# Substitutions in a nanobody designed against a MerR family transcriptional regulator

The target is a bacterial MerR family transcriptional regulator.

Target sequence: MADDTLFDRPVYVISVAAELASMHPQTLRMYERRGLVAPRRLPNNRRMYSQQDLERLRRIQELTEIGLNLAGVERVLELEHLVASLQADMERLRAEMEEAARRFRKEVQRVEQSHRHDLVPVGSAAVIALRRRTGGGER

Starting nanobody, numbered sequentially along the chain: QVQLVESGGGLVQPRGSLRLSCAASGFTLSSYNVSWYRQAPGKEREMVSTINRSGFLINYSDSVKGRFTISRDNAKNTVYLHMNSLKPEDTAVYYCNASDDDDEPWGQGTQVTVSS

The two are predicted to dock like this:
Amino acid sequence: MADDTLFDRPVYVISVAAELASMHPQTLRMYERRGLVAPRRLPNNRRMYSQQDLERLRRIQELTEIGLNLAGVERVLELEHLVASLQADMERLRAEMEEAARRFRKEVQRVEQSHRHDLVPVGSAAVIALRRRTGGGER
Amino acid sequence: QVQLVESGGGLVQPRGSLRLSCAASGFTLSSYNVSWYRQAPGKEREMVSTINRSGFLINYSDSVKGRFTISRDNAKNTVYLHMNSLKPEDTAVYYCNASDDDDEPWGQGTQVTVSS
């Protein structure tokens, strides 16, 4: 969590971001207009890029180098986001199912222990209502 | 003819919630990146949140991250800003801005006031 915060932190002005990405600043502005990158804006309205933005710029370069036009790049990035979102949803559901299973096991244990206490306080002579399990049952 | 209209502002108690709407008329918002900005009296305008035209790339300023959520509903030609856990420092006029390759229309703004 803290690592993601630093990775998202906007630290590079457009001229530095362009230099680090080996692109012209005009290219970065064009990518922003097309929605391929979204740098943060400081109060003075200056564009500031994060390390995550630089990695996105590198990803855009990779896709254009294999022959995609920018419409194709946009589609791939959109699909990659969807896949990541679905994977996160699946992981969240898996975790919720595990928690529900844990709660269920605890409740079954509590009920069984309550049954045992009910039999014991009634005494050895009063097993009429709830018989102790006799051995020999198969599971 | 081409307009962005913000709505949903008002007076709210601290820790309250508001939903701002930015509706487009005269053009289709689905091909535009949309940003929310705010400006308090005597302060510089600051970016609050952005959403790209495909909806997959979303940013928030540090001051609102975790409390505000931007979303778009292209069927209604509208972008929303859901503001939760509001603080007096969120008091400002909120503007939406849309941009594409050619245009950058702005809304007229909606006042949000969080009482102290």

All structures and effects on binding described here are computational predictions, and none is measured.

## Step 1: D100Q

D100, in CDR3 of the nanobody, only grazes target R33. Its replacement by glutamine is predicted to impair binding, and the starting design remains the current lead. The variant has no reliably modelled binding mode. Removing a negative charge near an arginine might weaken their attraction, but such a marginal contact does not adequately explain the result.

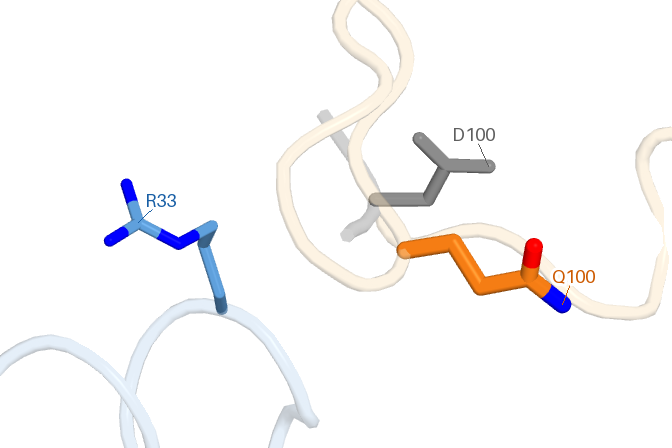
D100Q beside target R33, with the old side chain in gray, the new one in orange and the target residue in blue. Throughout, dashed lines are the polar contacts of just the one model drawn; the text follows the consensus of the predictions, so the two can differ.

## Step 2: L57F + D101E

L57 in CDR2 rests against target V37, A38 and R56, while D101 in CDR3 makes only glancing contact with target R33. Predicted affinity decreases sharply with the two substitutions, and neither is kept. The complex is too uncertain for new contacts to be assigned. A rigid phenyl ring may fit poorly where leucine sits, although its effect cannot be separated from that of the longer acid.

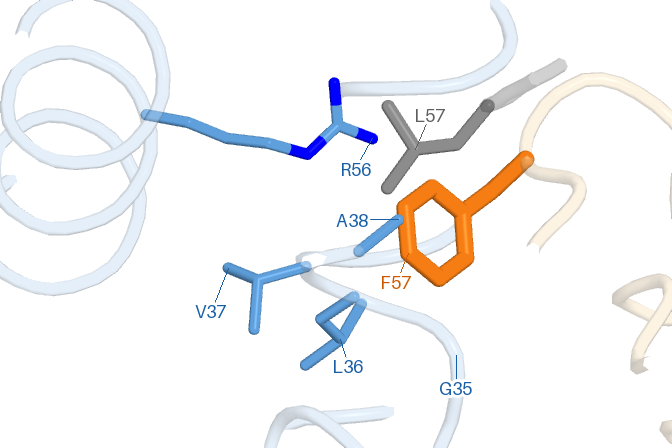
L57F with target residues G35 to A38 and R56.

## Step 3: L57F + D100N

The same substitution of L57, next to target V37, A38 and R56, is now paired with an acid-to-amide change at D100, on the fringe of target R33. This variant is predicted to bind far worse than the current lead and is discarded. Again, no dependable pose emerges. Because it is shared with step 2, L57F is the likelier cause, but it is not tested alone.

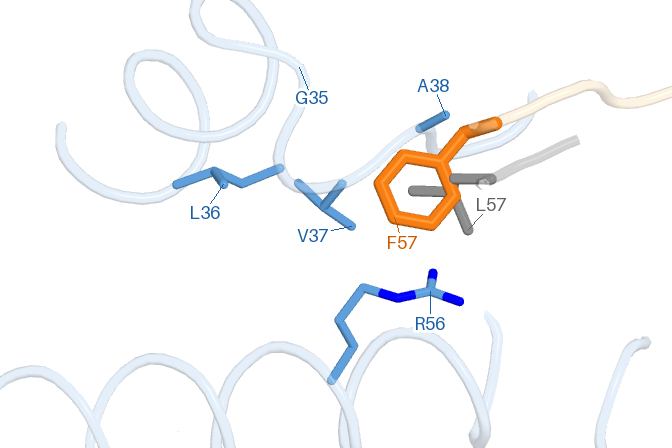
L57F near the target loop from G35 to A38 and target R56.

## Step 4: S99M

S99 in CDR3 has no persistent contact with the target. Substituting methionine is predicted to be strongly deleterious, so serine stays. The variant cannot be placed on the target with confidence, and no lost contact accounts for this. The longer side chain may be hard to accommodate in CDR3 as the loop stands in this design.

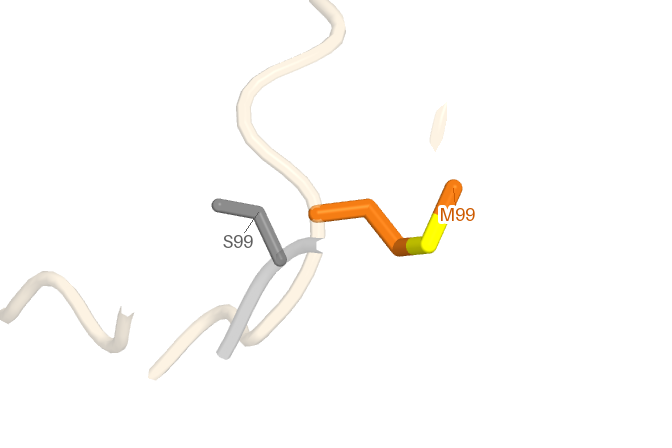
S99M, with no target residue near enough to be drawn.

## Step 5: F56L + L57T

These adjacent CDR2 residues cover different parts of the target: F56 lies on the target helix bearing L77, E78 and H81, and L57 meets target V37, A38 and R56. The pair of substitutions is predicted to impair binding severely, leaving the current lead unchanged. No trustworthy interface is obtained. Losing an aromatic face and exchanging leucine for a shorter, more polar residue probably reduces the buried nonpolar surface, and either change could be responsible.

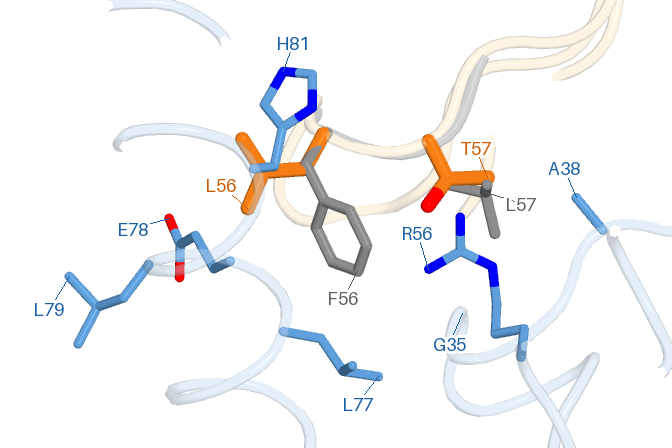
F56L + L57T laid onto the earlier design's pose, with target residues including A38, R56, L77, E78 and H81.

## Step 6: R53E + L57M

R53 in CDR2 forms a salt bridge with target E74. It also lies against target R34, despite their like charges, and hydrogen bonds to its backbone. L57 contacts target V37, A38 and R56. The double substitution brings a large decrease in predicted affinity and is dropped. Its binding geometry is unresolved. Glutamate could complement target R34, but it would turn the attraction to target E74 into repulsion, and flexible methionine may fill the leucine site less well. Their separate contributions are unknown.

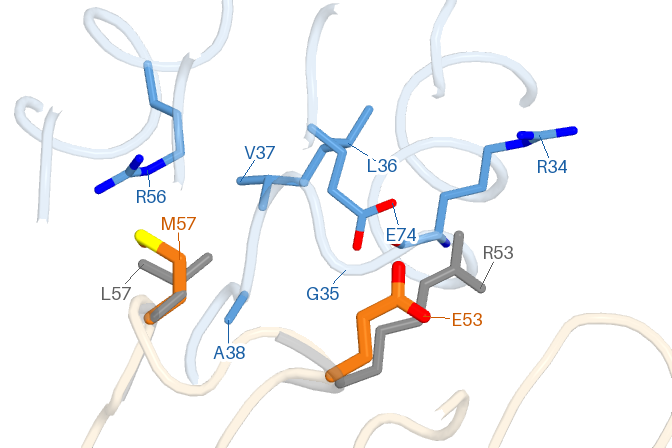
R53E + L57M superimposed on the earlier design's pose, with target R34 to A38, R56 and E74.

## Step 7: N33R

Nanobody N33, in CDR1, hydrogen bonds to the backbone of target E32 and R33. With arginine here, the design is predicted to bind much worse, and asparagine is retained. The variant adopts no well-defined position on the target. Backbone hydrogen bonds require precise spacing, which the much longer arginine probably cannot meet. It also brings positive charge to an arginine-rich surface.

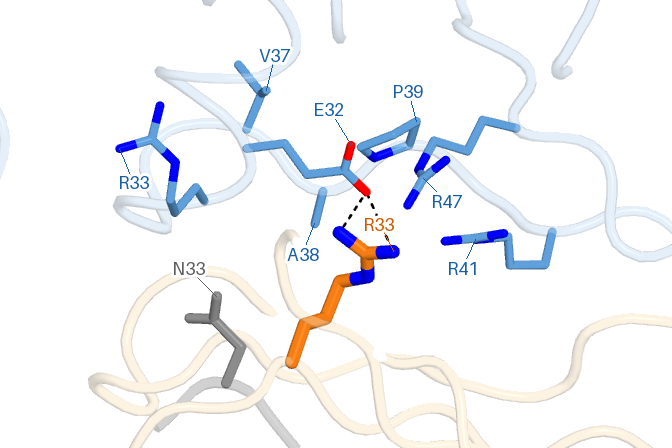
Nanobody N33R with target residues including E32, R33, R41 and R47.

## Step 8: F56Y + D100N

F56 sits against target L77, E78 and H81, and D100 just reaches target R33. Together, these conservative substitutions are predicted to be beneficial, and the variant becomes the current lead. Y56 covers the same helical residues, and N100 still only brushes target R33, so the contacts do not explain the gain. Tyrosine preserves the ring and adds a hydroxyl that may suit this partly polar surface, but neither substitution can be credited individually.

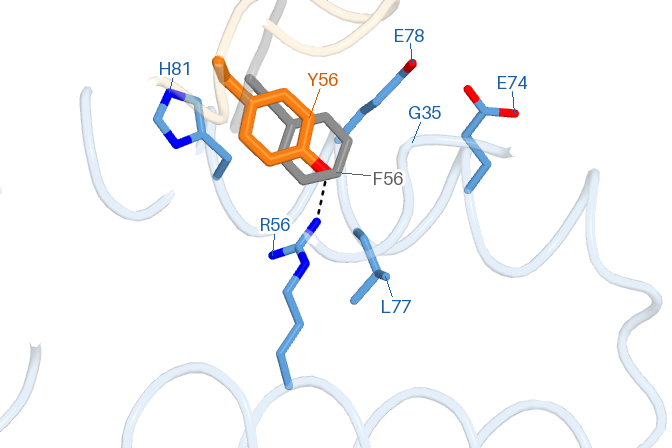
F56Y with target G35, R56, E74, L77, E78 and H81.

## Step 9: Y56D + N100Y

In the current lead, Y56 contacts target L77, E78 and H81, while N100 lies at the edge of target R33. Changing both is predicted to be highly deleterious, and the variant is set aside. Its contacts cannot be determined reliably. Aspartate removes the ring and puts a negative charge near target E78, which plausibly disfavors binding. A bulky tyrosine in CDR3 may add to the cost.

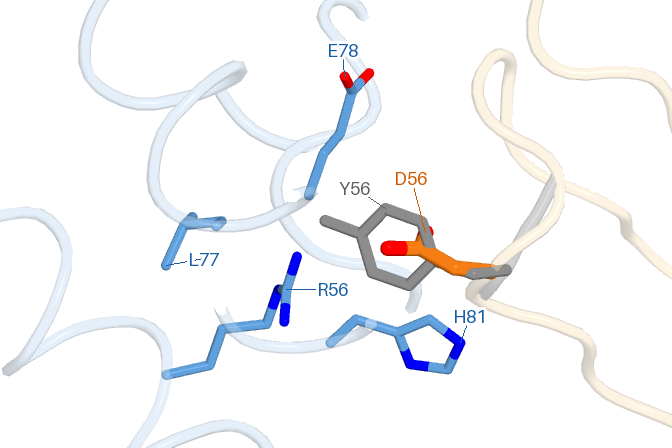
Y56D laid onto the earlier design's pose, beside target R56, L77, E78 and H81.

## Step 10: Y56S + N59I

Y56 spans target L77, E78 and H81. N59, also in CDR2, hydrogen bonds to the backbone of target A38 and leans on target R40. Predicted affinity decreases with this pair, and the current lead stands.

S56 touches target H81 and hydrogen bonds to it through its own backbone, but no longer reaches target L77 or E78. I59 lies against target A38 and R40 without the hydrogen bond, which its side chain cannot form. Nanobody S54 also loses its hydrogen bond to target E74. Both the reduced coverage of the helix and the lost polar contacts could contribute.

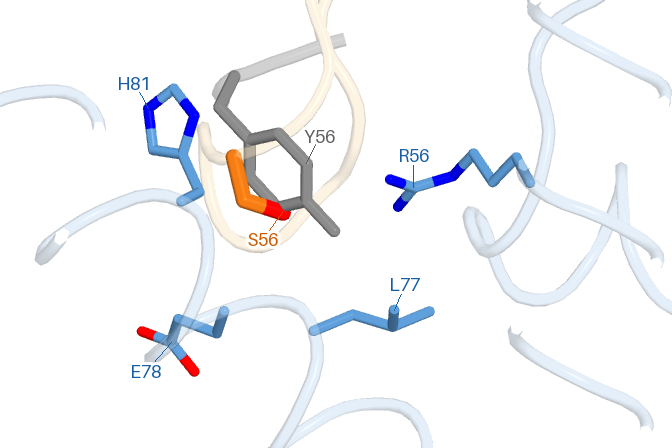
Y56S with target R56, L77, E78 and H81.

## Step 11: Y56W

Y56, whose ring rests on target L77, E78 and H81, is changed alone to tryptophan. The substitution is predicted to improve binding and is carried forward in the current lead. W56 keeps those contacts and also reaches target R56. The larger indole probably spans more of the surface, and aromatic faces generally pair well with arginine side chains.

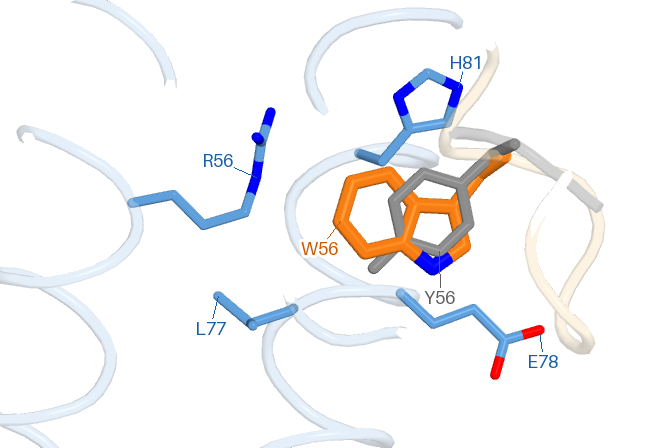
Nanobody Y56W among target R56, L77, E78 and H81.

## Step 12: N33V + L57F

Nanobody N33 bonds to the main chain of target E32 and R33, and L57 nestles against target V37, A38 and R56. The doubly substituted design is predicted to bind far worse than the current lead and is not retained. It yields no credible pose. Valine cannot make the side-chain hydrogen bonds of asparagine, and L57F has already accompanied large predicted losses, so both are plausible causes.

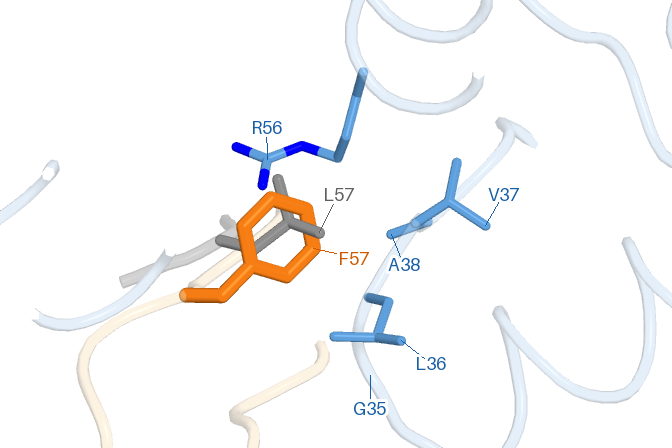
L57F alongside target G35, L36, V37, A38 and R56.

## Step 13: N52H

N52 in CDR2 lies against target G35 and hydrogen bonds to its backbone. Histidine at this position is predicted to impair binding greatly, so the current lead is kept. The arrangement of the resulting complex is uncertain. Glycine lets a partner approach the main chain closely, and an imidazole ring may be too bulky, or unsuitably oriented, to reproduce the fit of the small amide.

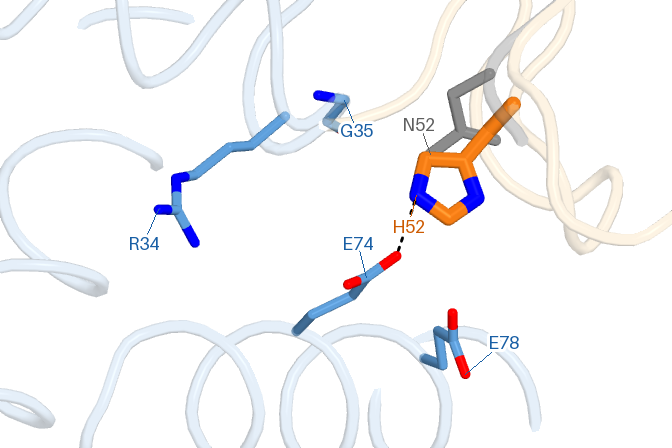
N52H with target R34, G35, E74 and E78.

## Step 14: L57V

L57, in contact with target V37, A38 and R56, is shortened to valine with no accompanying substitution. Predicted affinity falls steeply, and leucine stays. No reliable structure shows what valine touches. Since both residues are aliphatic, hydrophobicity alone appears insufficient here. The site probably needs the reach and shape of leucine, whereas valine branches closer to the backbone.

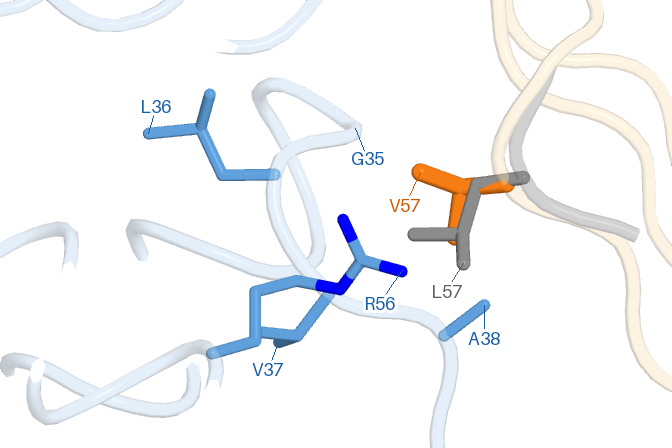
L57V next to target G35 to A38 and R56.

## Step 15: W56S

Nanobody W56 covers target R56, L77, E78 and H81. Reducing it to serine is predicted to be strongly deleterious, and tryptophan is retained. The variant has no settled binding mode. This single substitution supports the inference from steps 5, 9 and 10 that this patch favors a broad aromatic side chain.

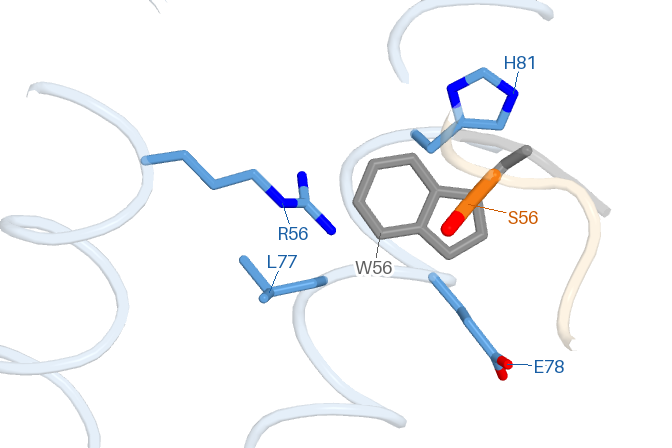
Nanobody W56S with target R56, L77, E78 and H81.

## Step 16: S99M + D101E

In CDR3 of the current lead, S99 still lacks a stable target contact, whereas D101 now forms salt bridges with target R33 and R34. The combination is predicted to bind better, and both substitutions are kept.

M99 lies against target E32 and R33. E101 rests on target R34 and keeps that salt bridge, while nanobody E104 takes over the pairing with target R33. The backbone of N100 gains a hydrogen bond to target R33, and framework E44 gains contact with target P43, although N59 no longer touches target R40.

S99M alone is predicted to be strongly deleterious in step 4, so methionine is not favorable in every setting. Its fit may depend on E101, on the W56 and N100 acquired since then, or on a combination of these. D101E is never tested alone, so the predicted gain belongs to the pair and may reflect a rearrangement of CDR3 contacts.

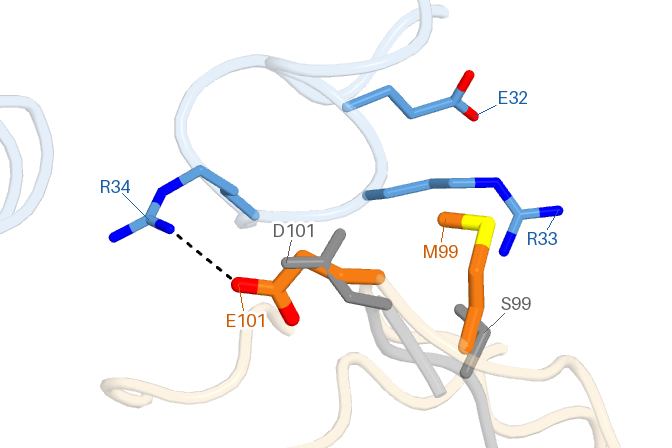
S99M + D101E with target E32, R33 and R34.

## Final design: F56W + S99M + D100N + D101E

The design from step 16 is the best overall, combining the substitutions kept in steps 8, 11 and 16. It is predicted to bind far better than the starting nanobody, and its interface is modelled with confidence.

Final sequence: QVQLVESGGGLVQPRGSLRLSCAASGFTLSSYNVSWYRQAPGKEREMVSTINRSGWLINYSDSVKGRFTISRDNAKNTVYLHMNSLKPEDTAVYYCNAMNEDDEPWGQGTQVTVSS

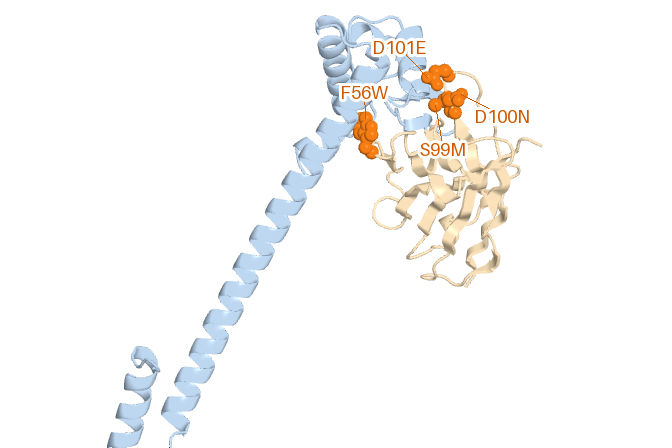
The whole final complex, with the target in pale blue, the nanobody in pale orange and side chains that differ from the start as orange spheres.

## What the predictions favor against this target

CDR2 carries much of the modelled interface. At nanobody position 56, the predictions favor a large aromatic residue, with tryptophan the best of those tried, to cover target R56, L77, E78 and H81. Every variant with leucine, aspartate or serine there is predicted to bind worse. Position 57 favors leucine against target V37 and A38. Valine is disfavored on its own, while phenylalanine, threonine and methionine appear only in disfavored pairs.

Exposed target backbone suits short polar side chains. Nanobody N33 bonds to target E32 and R33, N52 to target G35, and N59 to target A38, and the predictions argue against bulkier or nonpolar replacements, most directly N33R and N52H. Nearby, S54 hydrogen bonds to target E74. R53 still lies against target R34, but its salt bridge to target E74 is absent from the final design, so that pairing appears dispensable.

Acidic nanobody residues complement the target's arginines: E101 pairs with target R34, E104 with target R33, and framework D62 with target R40. The framework also contributes contacts through E44, M47, Y60 and K65, although no framework position is varied. In CDR3, the predictions favor M99, N100 and E101 as a set beside target E32 to R34, and they caution against introducing the methionine without the surrounding substitutions.